The binder covers a largely helical surface of a DUF86 domain-containing protein from the Terrabacteria group, where a hydrophobic patch of isoleucine and phenylalanine is bordered by charged side chains.

Target sequence: MRRDELYLVDMIEAAAAATTFVQDVDEAAFLASDLIQSAVLQKLLVIGEAAGRVSPEIRDRWPDVPWRSVTGFRNIAVHAYFEVDWSIVWRIATTALRELQEQLATLLKAEFPLVASQLDQPH

The starting design is a 71-residue minibinder that meets this surface with two helices and their connecting loop.

Starting sequence: MSVEEIDKELVREFYEMVDETIPDLYDFLEGLEEMGFSEEERERAKKFVFDSLRRGWEKLQEIRKKLKEAQ

All structures here are models, and every effect on binding is computed rather than measured. Each variant is made from the current lead, initially the starting design, and its mutations carry forward only if it replaces that lead. Mutations are always in the binder; residues named from P66 upward belong to the target.

## Variant 1: M35K

Judged against the current lead, the M35K variant's predicted hold on the target is far looser. M35, in helix 1, rests against target P66 and A96; with lysine, no reliable binding arrangement emerges. A charge probably suits this nonpolar spot poorly.

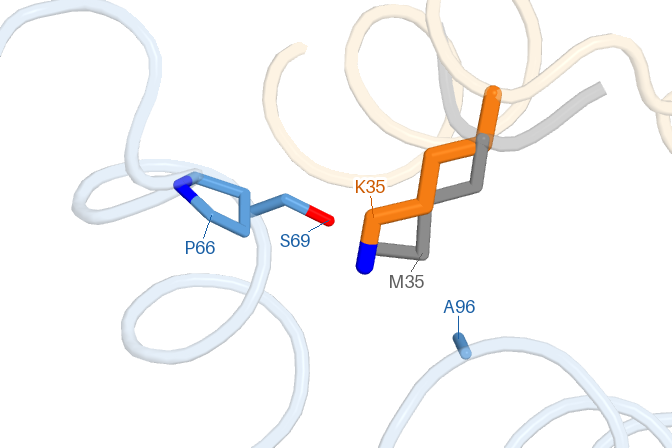
M35K laid onto the earlier design's pose, with the old side chain gray, the new one orange, and target P66, S69 and A96 blue. Here and below, any dashes link polar atoms that lie close in one sampled model; the description keeps to bonds found in a majority of the models.

## Variant 2: F37L, R55N

With F37L and R55N, predicted binding suffers greatly. Loop residue F37 covers target I88, R91 and I92, while R55 in helix 2 forms a salt bridge with E83. The variant cannot be placed confidently; lost aromatic surface, lost charge or both could be responsible.

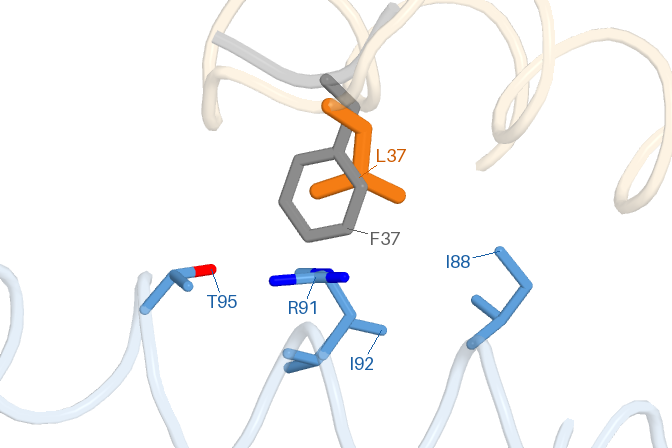
F37L beside target I88, R91, I92 and T95.

## Variant 3: D24W, E41D

In simulations, the D24W/E41D variant is predicted to bind far less favorably than the current lead. Binder D24 lies against target G72, N75 and I76, and E41 pairs with R91. The new geometry is uncertain, but tryptophan may crowd the target helix, and the shorter aspartate may not reach R91.

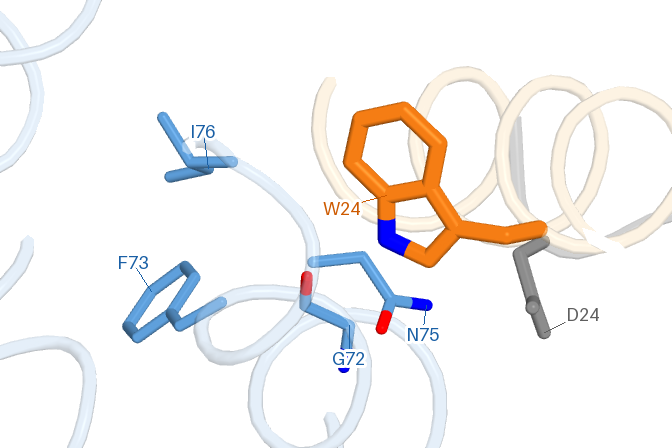
D24W beside target G72, F73, N75 and I76.

## Variant 4: L25F, D27S

The L25F/D27S variant is expected to bind less tightly than the current lead. In helix 1, L25 touches target I76 and D27 forms a salt bridge with R68. Phenylalanine adds bulk and serine removes a charge, but without a dependable model of the complex, the cause stays open.

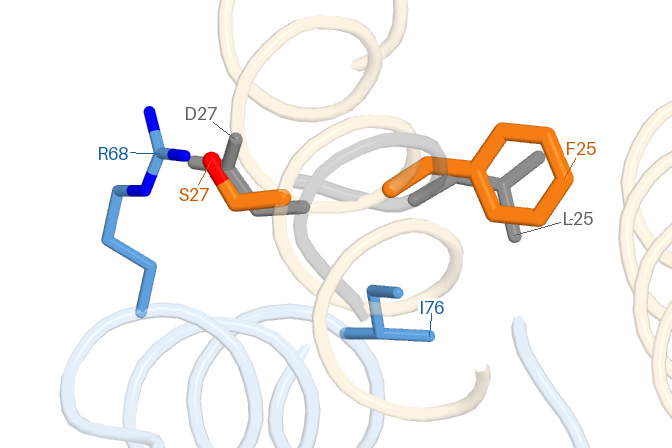
D27S and L25F with target R68 and I76.

## Variant 5: D27V, M35F, F48N

With D27V, M35F and F48N, the modeled hold is much looser, and the binder's placement is unresolved. Valine cannot pair with target R68, and asparagine gives up the ring that binder F48 lays against V84 and D85. These losses could mask whatever M35F does near P66 and A96.

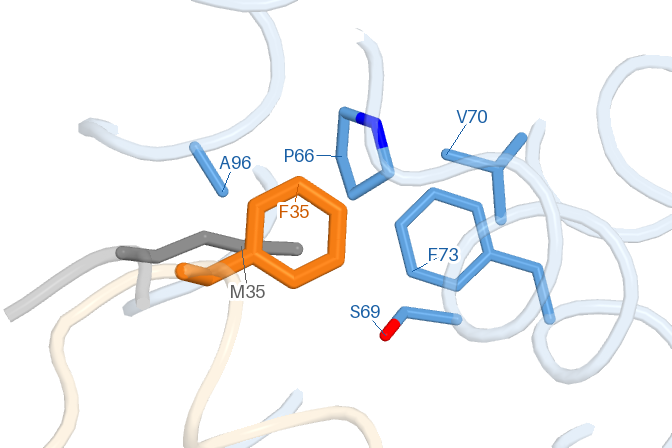
M35F among target P66, S69, F73 and A96.

## Variant 6: D27R, G56W

For D27R with G56W, computed binding suffers badly, leaving no trustworthy pose. Arginine at 27 may repel target R68, its former partner. Tryptophan may also be hard to fit where G56, in helix 2, only grazes target Y81.

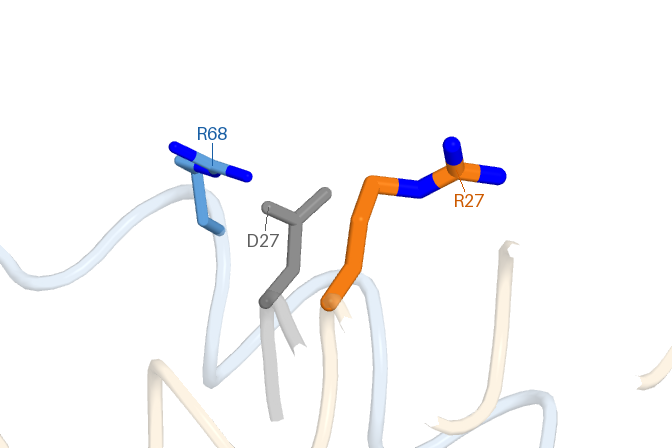
D27R beside target R68.

## Variant 7: L25V, R44K, S52M

In simulations, the L25V/R44K/S52M variant is predicted to bind much less favorably and finds no clear placement. In the current lead, L25 meets target I76, R44 pairs with D85, and S52 touches F82 while hydrogen-bonding to the E83 backbone. Methionine may overfill that last site, though all three mutations could contribute.

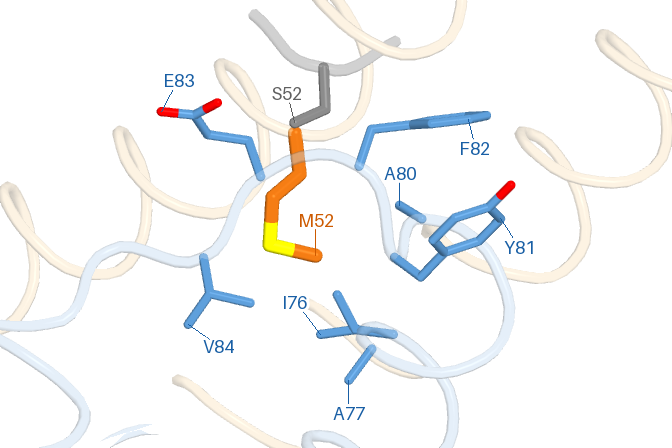
S52M among target I76, A80, F82 and E83.

## Variant 8: S52A

The S52A variant is predicted to bind more tightly and becomes the current lead. Position 52 gives up target F82 and the backbone hydrogen bond, settling against A80 and E83. Binder F48 gains contact with E83, while D24 loses I76. The hydrogen bond appears dispensable, perhaps because a small methyl group fits without the cost of burying a hydroxyl.

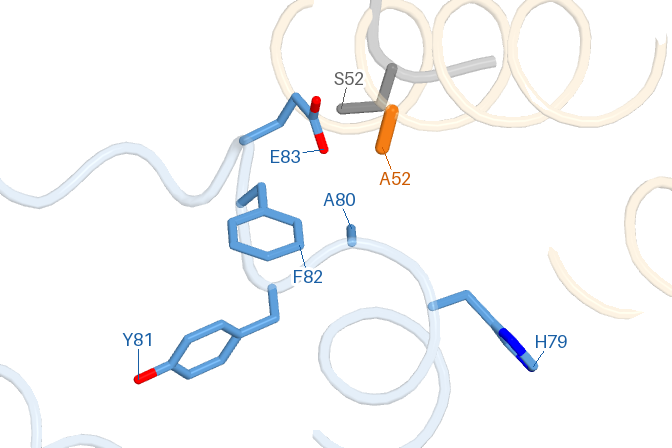
S52A beside target A80, F82 and E83.

## Variant 9: L25F, E30K, R44K

Against the new lead, the L25F/E30K/R44K variant's predicted hold is far looser, with no reliable pose. E30K reverses a charge paired with target R68, and R44K removes the guanidinium group linking D85 and S87. Either could hurt, as could extra bulk beside I76.

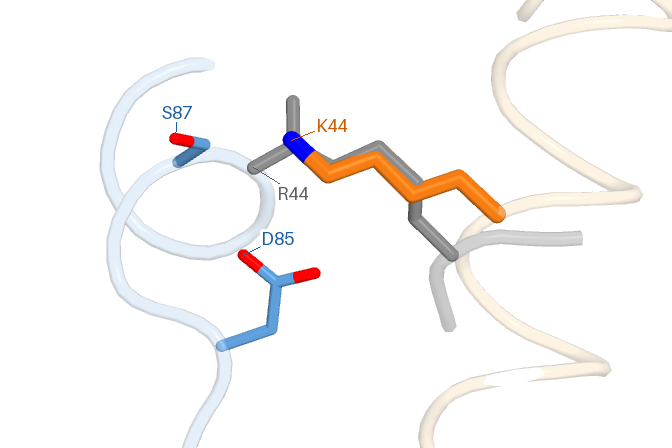
R44K beside target D85 and S87.

## Variant 10: F37L, R44K, F48V

With F37L, R44K and F48V, modeled binding suffers severely. The binder loses the rings facing target I88, R91 and I92 and the E83–D85 stretch, along with the arginine at D85. Thinner packing is a plausible cause, although the resulting complex is too uncertain to inspect.

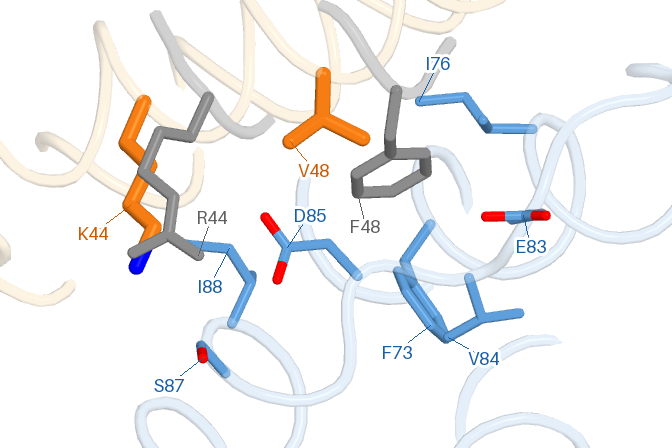
F48V and R44K with target I76, V84, D85 and S87.

## Variant 11: L25N

In simulations, L25N is predicted to bind far less favorably than the current lead and has no convincing placement. Leucine lies against target I76, whereas asparagine offers a polar amide. This lone mutation suggests that position 25 needs hydrophobic character, for the interface or for the binder's own fold.

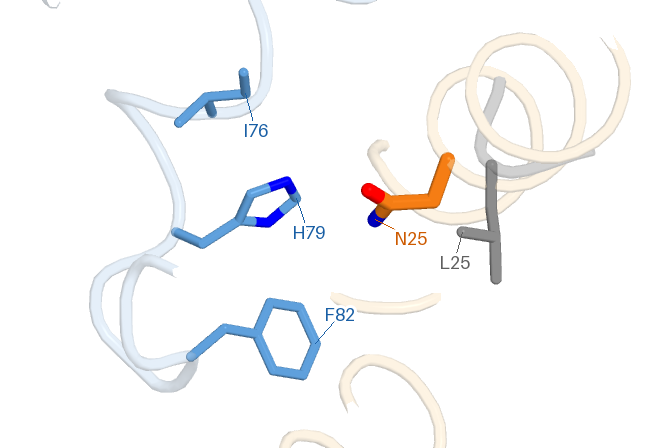
L25N near target I76, H79 and F82.

## Variant 12: T21N, F48K, R55F

The T21N/F48K/R55F variant is expected to bind much less tightly. Binder T21 only brushes target I76 and H79, but F48 covers E83, V84 and D85, and R55 pairs with E83. The helix 2 mutations are thus the likelier causes, though no dependable structure confirms it.

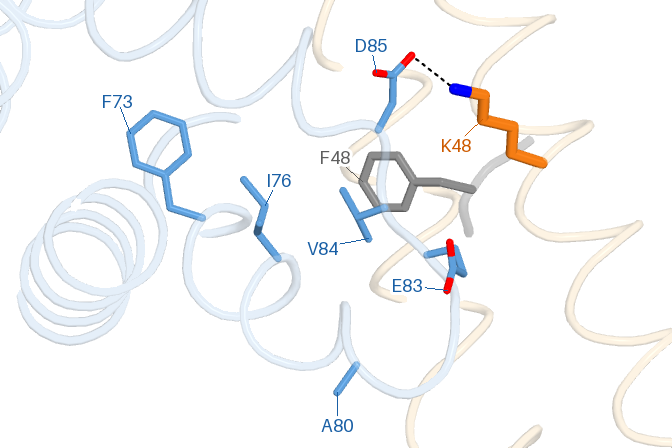
F48K among target I76, E83, V84 and D85.

## Variant 13: F28G, E41D

With F28G and E41D, the computed hold is far looser and the pose uncertain. Binder F28 sits on target F73, I76 and I92; glycine removes that ring and may destabilize helix 1. Shortening E41 could also strain its salt bridge to R91.

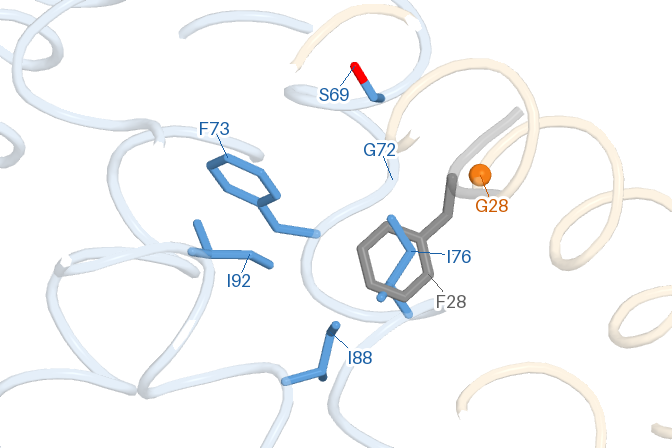
F28G facing target F73, I76, I88 and I92.

## Variant 14: L32N, A52Y

For L32N with A52Y, predicted binding suffers heavily, and no credible arrangement emerges. Asparagine replaces a hydrophobic partner of target I92, while tyrosine probably needs more room than alanine has against A80 and E83.

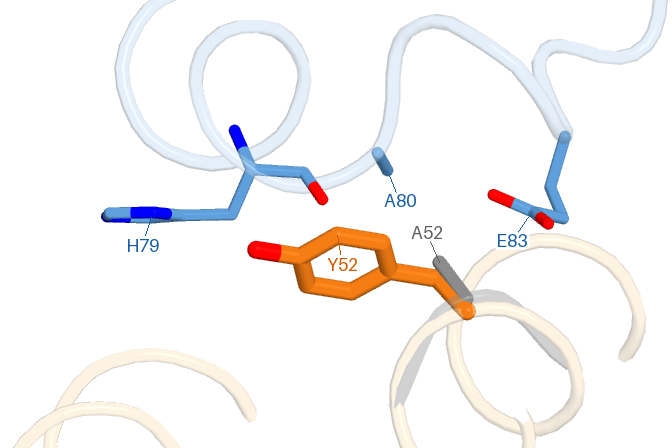
A52Y laid onto the earlier design's pose, beside target H79, A80 and E83.

## Variant 15: E34K, M35F, A52S

In simulations, the E34K/M35F/A52S variant is predicted to bind more favorably and becomes the current lead. F35 reaches target P66 as well as A96, where the previous lead's methionine meets only A96. Restored S52 regains F82 and the E83 backbone hydrogen bond, while position 34 has no lasting target contact. Elsewhere, binder D24 gains I76 but loses its hydrogen bond to N75, F28 loses I76, and K59 gains Y81. The ring at 35 plausibly helps, but its effect is not isolated.

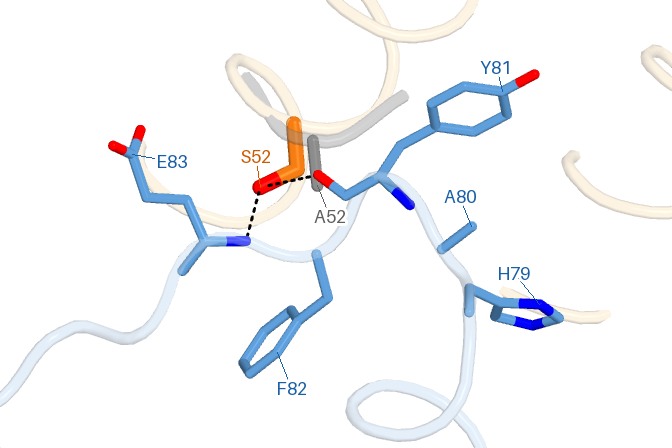
A52S beside target A80, F82 and E83.

## Variant 16: E20Q, D27Y, R54Y

The E20Q/D27Y/R54Y variant is predicted to bind far less tightly. Y27 trades the salt bridge with target R68 for a hydrogen bond and adds a backbone hydrogen bond to S69. Binder E30 also loses its bridge to R68, so weaker charge pairing may matter. Positions 20 and 54 make no steady target contact, leaving their part unexplained.

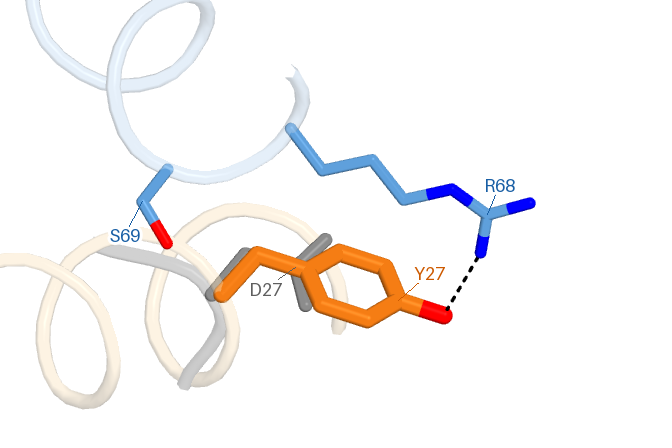
D27Y beside target R68 and S69.

## Variant 17: P23E, D27Y

Judged against the current lead, the P23E/D27Y variant's predicted hold is firmer, and both mutations carry forward. Y27 again lies against target R68 and bonds to S69. Binder positions 27 and 30 lose their salt bridges, but now E23 and D24 pair with R68 instead, even as M17 loses H79 and S52 loses F82. Tyrosine may work when neighboring acids satisfy the arginine; replacing proline may also steady helix 1.

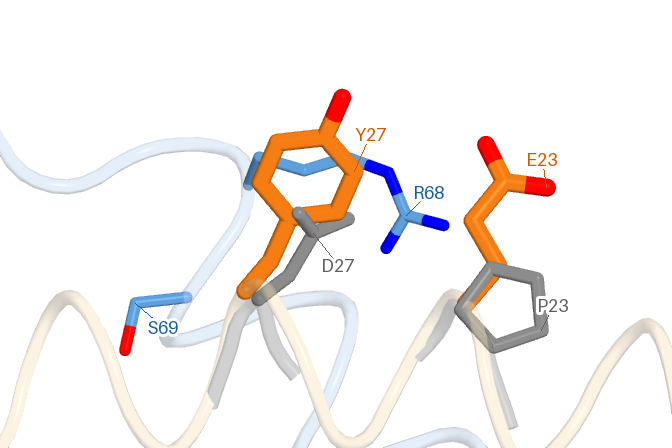
D27Y and P23E with target R68 and S69.

## Variant 18: Y27D, F48L

With Y27D and F48L, modeled binding suffers greatly. D27 recovers its salt bridge to target R68, but binder E23 and D24 lose theirs. L48 keeps only D85, where phenylalanine also reaches I76, E83 and V84. Both losses plausibly contribute.

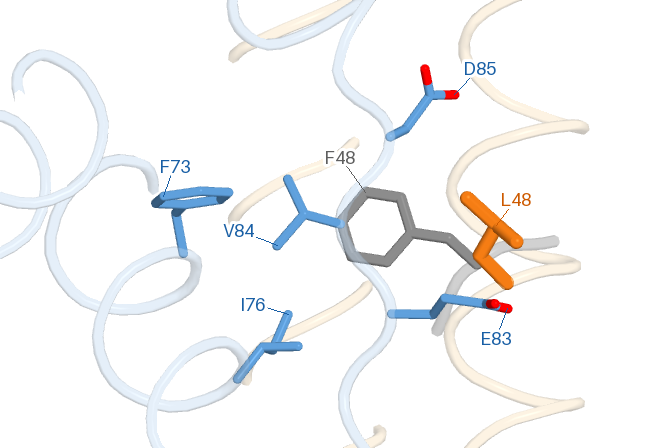
F48L among target I76, E83, V84 and D85.

## What this target wants

The best design is variant 17, predicted to bind far better than the start. It carries P23E, D27Y, E34K and M35F, with serine restored at 52.

Final sequence: MSVEEIDKELVREFYEMVDETIEDLYYFLEGLEKFGFSEEERERAKKFVFDSLRRGWEKLQEIRKKLKEAQ

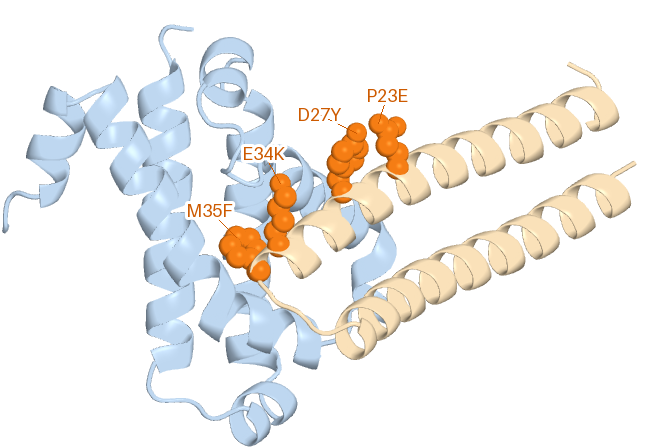
The final complex, with the target pale blue, the binder pale orange, and side chains that differ from the start as orange spheres.

The predictions favor a hydrophobic center: binder F28 on target F73, I76 and I92; L32 and F37 on I92; F35 on P66 and A96; and F48 spanning I76 and E83–D85. Leucine is favored at 25, and a small residue, alanine or serine, at 52.

Around that center, they favor complementary charges: binder E23 and D24 for target R68, with Y27 alongside, E41 for R91, R44 for D85, and R55 for E83.

They most directly disfavor lysine at 35 and asparagine at 25, each tested alone. Combined mutations suggest, less certainly, avoiding smaller replacements for the phenylalanines, bulky residues at 24 or 52, and changes that leave the target's charges without partners.